# A nanobody against a Rhizobium DUF6894 protein, swap by swap

The surface this nanobody covered was a stretch of beta strands, the acidic loop that follows them and one face of a neighbouring helix, with exposed hydrophobic side chains among the charges. The target was a DUF6894 domain-containing protein from an unclassified Rhizobium, and the sequence may be just one domain of it.

Target sequence: MPRYFFDLHRVDSELFDDEGTEFGKPDDAVIEAEVAILEFFVESFKMSKEFDLVGIRICDAAGVLVREVSSRDILANLISPEVISI

Starting nanobody: DVQLVESGGGLVQPGGSLRLSCAYSGSASKVNAIDWYRQAPGKERELVAGISWNSRTNADSTNYADSVKGRFTISRDSAKNTVYLQMNSLKPEDTAVYYCNAHKYSLSSIEDYWGQGTQVTVSS

Predicted structure:
């Protein structure tokens, strides 16, 4: 199975995924990154810490960017009810 | 687990220099970021400098607090599993206990490991 690498983009730093994780398809890796963002957010809240994760960059083994997942987009879509606009 | 040993602290006059060392061991293959923090009496612990490395590209990324830019340099010796903080042009306000903080990152999980701290005192 393909291996994907989940690099963290934080406000003041980067944290790189050296191990990687295997997924059958890219959409499964994207779901995992979305879940990871939520887990980091909950942990920040539980610890009364500033949430500083801007997003996660998903790269393949060749170093090619597959997808970039934004913390803002995920939190806006999953935590707040959407207001229906007319 | 990751074990951290700090060294290099001491008493120094203003304008002097010190080099702190942070040796990491144990599950060191998963450590790819080291930060230096400091805490003066009665103050919150603050980030001083950080270094992260990308083993896939062999690139290091560094960051510094504004108060130490141009005076402090963080560097790494991967053969020795050691990160250094070179502190030049030291000022009395640099007096603090300096802590090494290692990050072990694996998908959605970040584990933090802390050293015991080393005292730096800048005084006449």
């Amino acid at each position: 199975m393909p291996r994907y690498f989940f690099d963290l983009h934080r406000v003041d730093s980067e944290l790189f995924d050296d191990e990687g994780t295997e997924f059958g398809k890219p959409d499964d890796a994207v779901i995992e990154a979305e879940v990871a963002i939520l887990e980091f957010f909950v942990e920040s809240f539980k610890m009364s810490k500033e949430f500083d994760l801007v997003g996660i960059r998903i790269c393949d083994a060749a170093g090619v960017l597959v997808r970039e997942v934004s913390s803002r987009d995920i939190l806006a879509n999953l935590i707040s009810p959407e207001v229906i606009s007319i | 687990d990751v074990q951290l040993v700090e060294s290099g602290g001491g008493l120094v006059q203003p304008g002097g220099s010190l080099r702190l060392s942070c040796a990491y061991s144990g599950s060191a293959s998963k450590v790819n970021a080291i930060d230096w923090y400091r805490q003066a009496p009665g103050k919150e612990r603050e980030l001083v400098a950080g270094i992260s490395w990308n083993s896939r590209t062999n690139a290091d990324s560094t960051n510094y607090a504004d108060s130490v830019k141009g005076r402090f340099t963080i560097s790494r010796d991967s053969a020795k599993n050691t990160v250094y903080l070179q502190m030049n042009s030291l000022k009395p306000e640099d007096t603090a206990v300096y802590y090494c903080n290692a990050h072990k990152y694996s998908l959605s999980s970040i584990e933090d490991y802390w050293g015991q701290g080393t005292q730096v005192t800048v005084s006449s």

All the structures and effects here were predicted by computation and judged at the interface, and none was measured. Numbering runs sequentially along each chain, with no antibody numbering scheme. Each mutant was a single swap in the nanobody, compared with the running best.

## CDR2 along the strands

The predicted effect of R56L was to reduce target engagement relative to the starting design. The binder's R56, in CDR2, had packed against the target's F5, formed a salt bridge with D7 and hydrogen bonded to the backbone of D17. With leucine there, the nanobody could not be placed reliably on the target. Leucine is shorter and has no charge or side-chain donor, so the missing polar contacts were the likely cause.

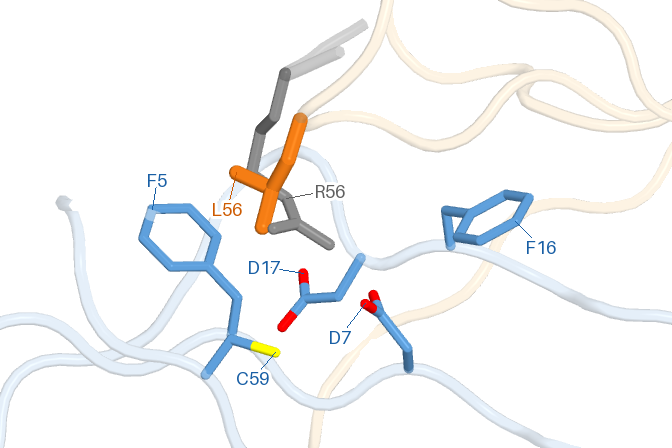
R56L laid onto the earlier design's pose, with the old side chain in gray, the new one in orange and target residues F5, D7, F16, D17 and C59 in blue. Dashes in these pictures mark polar contacts in a single prediction; only those that persist from model to model count as bonds in the text.

With S55K introduced next door, binding was predicted to improve. Serine had hydrogen bonded to the target's D18 through both backbone and side chain, whereas lysine simply lay against D18. The binder's I110 also lost contact with target L8. Those changes did not explain a gain, though a positive charge beside such an acidic loop plausibly helped. S55K was carried forward.

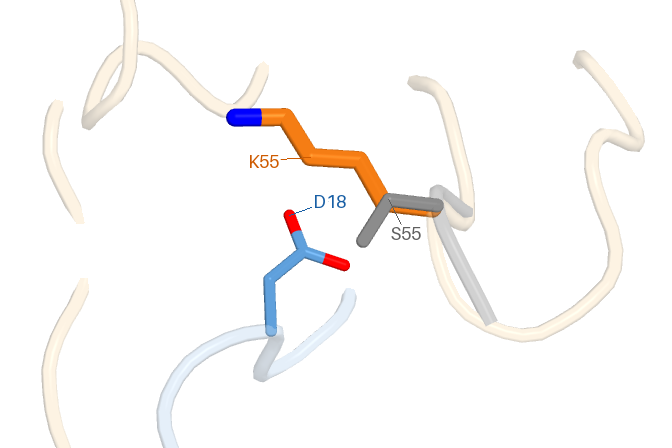
S55K beside the target's D18.

S52G, also in CDR2, seemed to hurt predicted binding. The serine had hydrogen bonded to the backbone of target E14 and packed against F16, and glycine only grazed those residues. The binder's I110 regained target L8, but that did not make up the difference. A small hydroxyl probably suited this spot because it could satisfy a strand's backbone at close range.

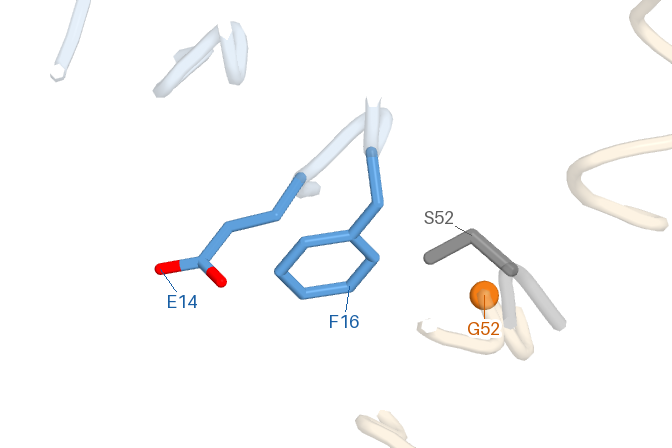
S52G next to target residues E14 and F16.

## CDR3 and CDR1 around the hydrophobic patch

When S109T went into the running best, modelled binding was left essentially unchanged. This CDR3 position only brushed F40 on the target's helix, with either serine or threonine, so the extra methyl group apparently had little to do. The serine stayed.

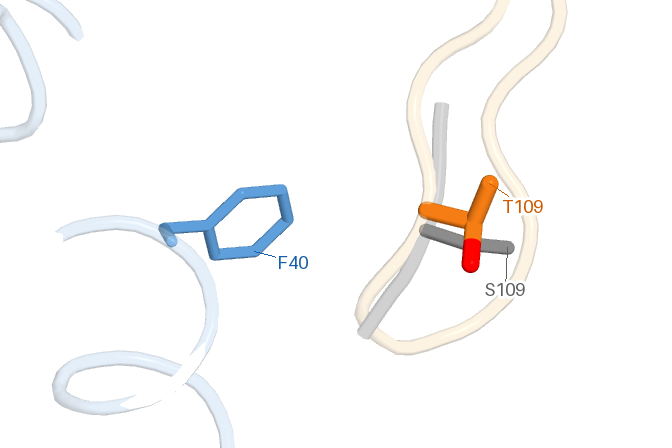
S109T near the target's F40.

For Y105L, computed engagement fell far below the running best. The binder's Y105, in CDR3, had lain across the target's L8, L15, F16 and D17 while hydrogen bonding to the backbone of F6. Leucine kept L8, L15 and D17 but reached neither F6 nor F16. Added packing from the binder's H103 on L15 and I110 on L8 did not compensate. Hydrophobicity alone seemed insufficient for this site.

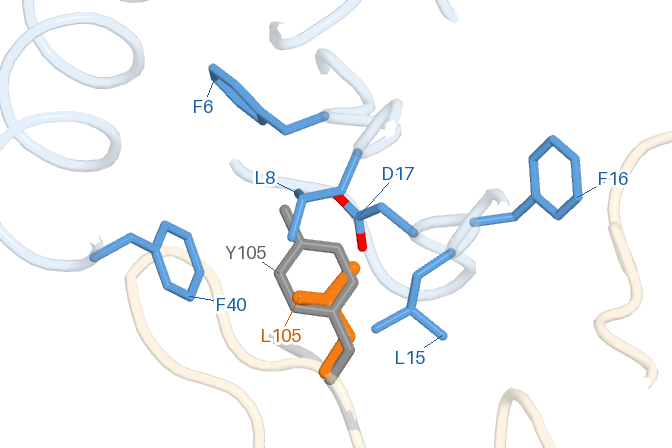
Y105L among target residues F6, L8, L15, F16, D17 and F40.

Putting in Y105F was predicted to weaken binding, though less severely. Phenylalanine packed against the target's F6, L8, L15 and D17, but it had no hydroxyl for the backbone hydrogen bond, and the F16 contact went too. Elsewhere, the binder's H103 picked up target L15 and its L107 picked up A36. The ring apparently did part of tyrosine's job, with the hydroxyl supplying the polar anchor and perhaps setting the ring's position.

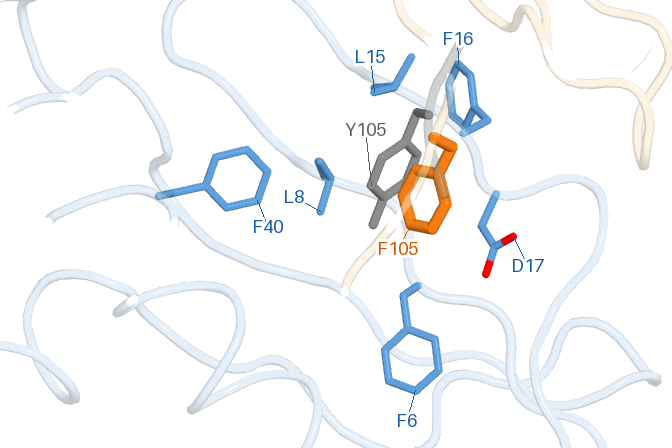
Y105F with the target's F6, L8, L15, F16, D17 and F40 around it.

N32L, in CDR1, looked very damaging to predicted binding. In the running best, the asparagine hydrogen bonded to the backbone of target F16 and to D18. The leucine mutant gave no dependable model of the complex. Leucine is about the same size as asparagine but cannot form side-chain hydrogen bonds, so it may have left those polar target groups covered and without a partner.

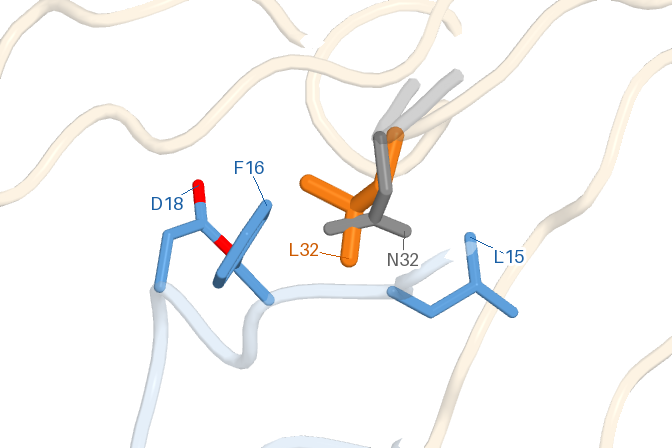
N32L beside target residues L15, F16 and D18.

When Y105R was introduced, predicted binding weakened. Arginine kept the hydrogen bond to the target's F6 backbone and the packing on L8 and L15, and it formed a salt bridge with D17. The binder's H103 and I110 gained contacts with L15 and L8, respectively. Like leucine and phenylalanine, however, arginine lost target F16. Tyrosine's advantage probably lay in combining broad, flat packing with a hydrogen bond donor, and it stayed in place.

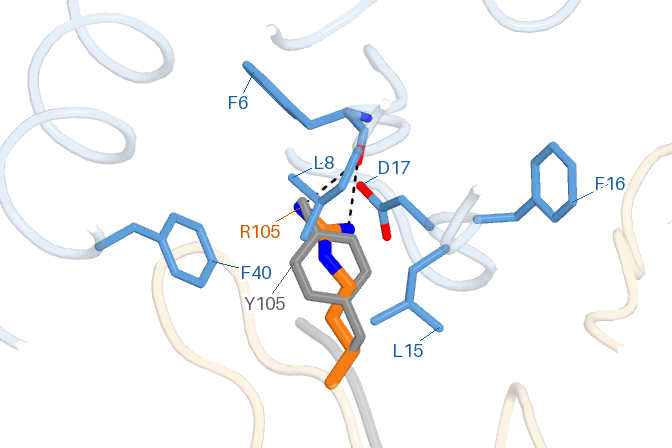
Y105R among the target's F6, L8, L15, F16, D17 and F40.

## CDR2 facing D7 and D18

The modelled effect of R56G was a steep drop in engagement. Glycine removed the side chain that had reached the target's F5, D7 and D17, and no trustworthy bound arrangement emerged. It may also have loosened CDR2, but the simplest reading was that the arginine had been anchoring the loop.

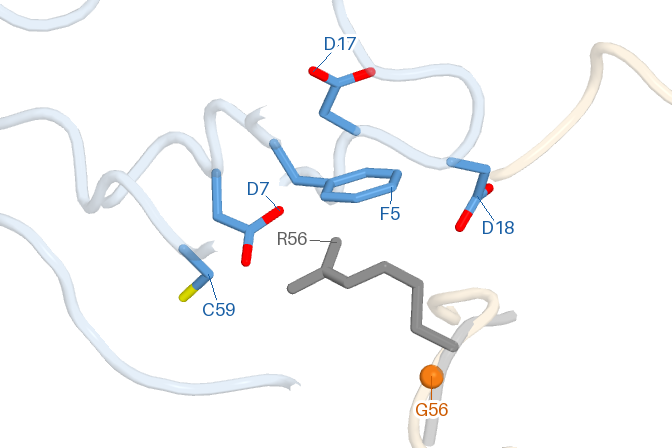
R56G laid onto the earlier design's pose, with target residues F5, D7, D17, D18 and C59.

With K55N, binding was expected to weaken. Lysine had rested against the target's D18. Asparagine did so too and added a hydrogen bond to it, while the binder's I110 recovered target L8. The contacts alone therefore pointed the wrong way. Since serine and asparagine both hydrogen bonded to D18 and both trailed lysine, charge probably counted for more here than a neutral hydrogen bond.

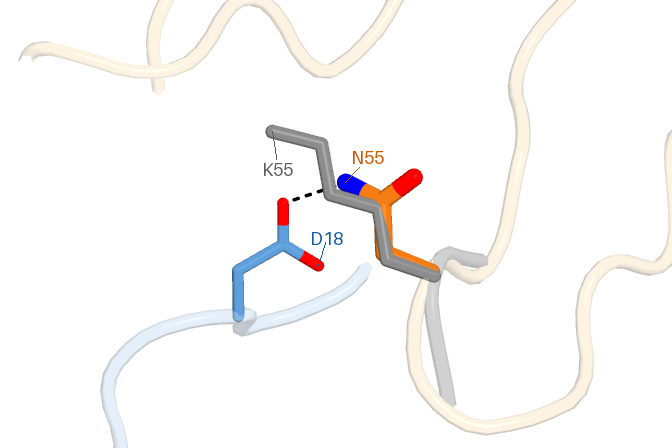
K55N next to the target's D18.

N54M seemed to hurt badly in the predictions. The binder's N54 had only packed against target F16, so methionine might have looked like a natural partner for that ring. Yet the mutant could not be docked with any certainty. The longer side chain may have crowded the site or changed the shape of CDR2, though there was no reliable structure to check this against.

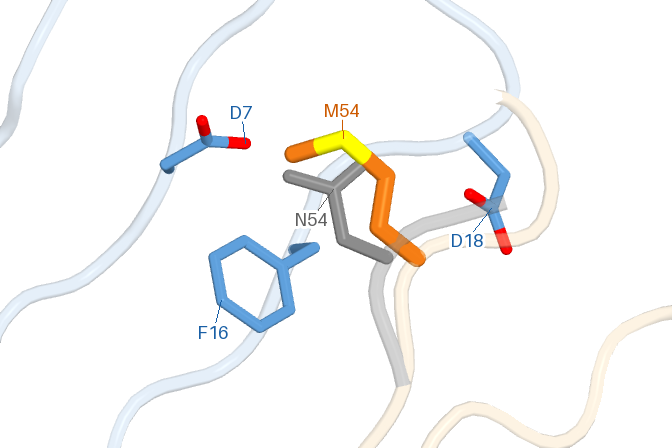
N54M near target residues D7, F16 and D18.

When R56H went into the running best, computed binding weakened sharply. Once again the bound position was uncertain, so nothing could be seen to replace arginine's contacts with the target's F5, D7 and D17. Histidine can hydrogen bond, but it is shorter and mostly neutral at physiological pH. Together, leucine, glycine and histidine suggested that this position needed both reach and a positive charge.

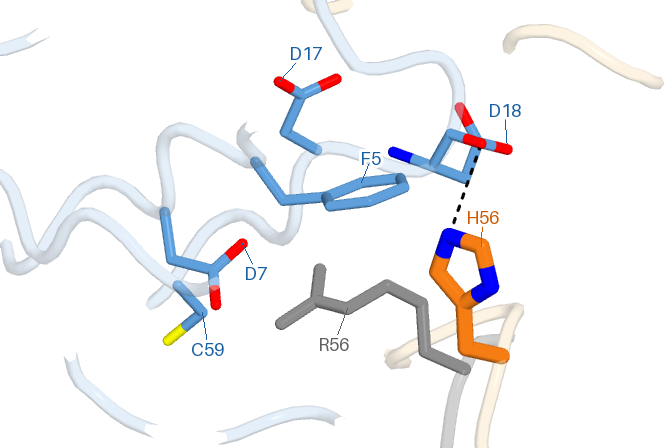
R56H laid onto the earlier design's pose, with the target's F5, D7, D17, D18 and C59.

## Around F16 and the acidic loop

For S106R, predicted engagement improved relative to the running best. The CDR3 serine had hardly reached the target's E19. Arginine packed along E19, formed a salt bridge with it, and hydrogen bonded to the backbone of G20 and to T21. A long, positive side chain with several donors seemed well matched to a loop offering carboxylate, carbonyl and hydroxyl oxygens. S106R joined S55K in the running best.

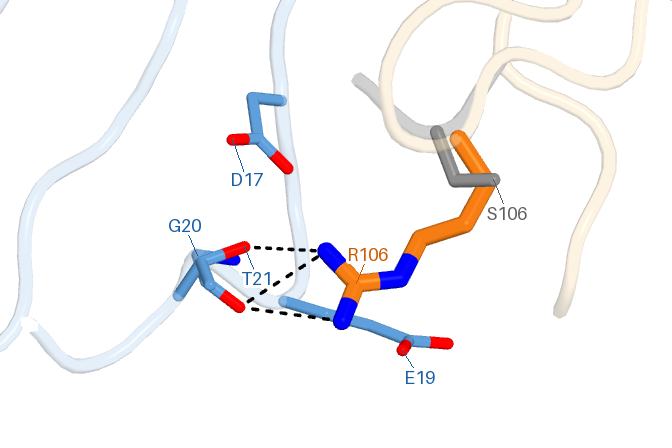
S106R alongside target residues D17, E19, G20 and T21.

Introducing N54T was predicted to weaken binding. Threonine kept asparagine's packing on the target's F16 and added a hydrogen bond to D18. However, the binder's neighbouring K55, which by then formed a salt bridge with D18, lost that bridge and made a backbone hydrogen bond instead. The trade may have cost more than it returned. Taken with methionine, this hinted that asparagine helped hold CDR2 in a suitable shape.

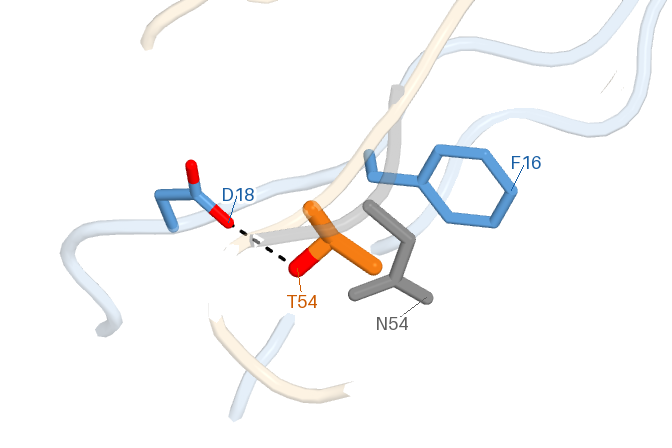
N54T beside the target's F16 and D18.

W53F seemed to help modelled binding. Both tryptophan and phenylalanine at this CDR2 position made only glancing contact with target F16, so the contacts did not account for the gain. The smaller ring may have let the loop settle better, but that was a guess. W53F was carried forward.

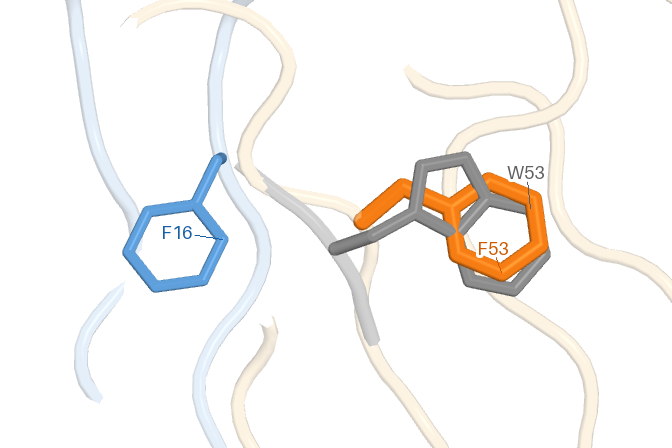
W53F near the target's F16.

When I34V was introduced, predicted binding stayed about the same. Neither isoleucine nor valine at this CDR1 position held a lasting contact with the target, and trimming one carbon apparently did not disturb the residues that did. The isoleucine stayed.

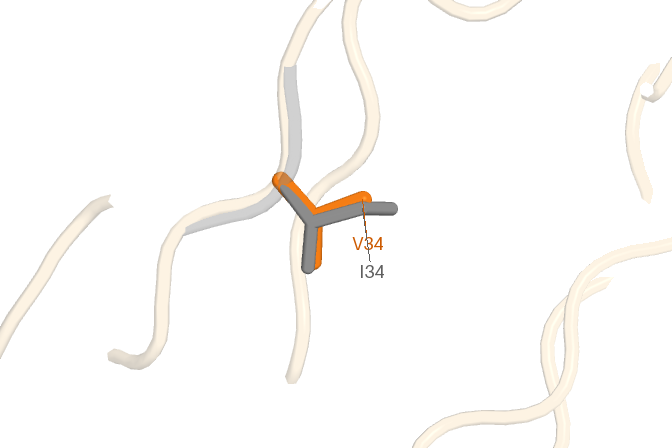
I34V, with no target residue close enough to be drawn.

## The whole interface

The best design overall was W53F+S55K+S106R. It was predicted to bind far better than the start, and its interface was modelled with confidence. That model also showed the binder's K30 in a salt bridge with target E19 and its framework S61 against F16, though neither position was tested.

Final nanobody: DVQLVESGGGLVQPGGSLRLSCAYSGSASKVNAIDWYRQAPGKERELVAGISFNKRTNADSTNYADSVKGRFTISRDSAKNTVYLQMNSLKPEDTAVYYCNAHKYRLSSIEDYWGQGTQVTVSS

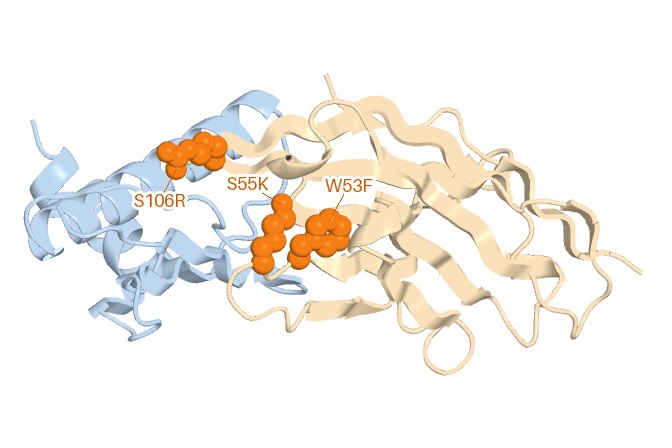
The final complex, with the target in pale blue, the binder in pale orange and the side chains that differ from the start as orange spheres.

## What this target wants

The predictions favored a binder that covered the target's L8, L15 and F16 while hydrogen bonding to the exposed backbone nearby. Tyrosine at binder position 105 did both, better than leucine, phenylalanine or arginine. The small polar N32 and S52 bonded to the backbone of target F16 and E14, and asparagine was preferred at 54, against the F16 ring. Toward the helix, the binder's S108 hydrogen bonded to E39 and its I110 packed on L15 and F40, although neither was varied.

Around that centre, the predictions favored long, positive side chains facing the target's acids: arginine at binder position 56 for D7, lysine at 55 for D18 and arginine at 106 for E19. Phenylalanine was preferred to tryptophan at 53 for unclear reasons, and conservative swaps at 34 and 109 made little difference.

The predictions argued against replacing R56 with a shorter, neutral residue, putting hydrophobic side chains at 32 or 54, removing the side chain at 52 and giving up either the ring or the hydroxyl at 105. They also argued against trading a charge pairing with the target's D18 for a neutral hydrogen bond.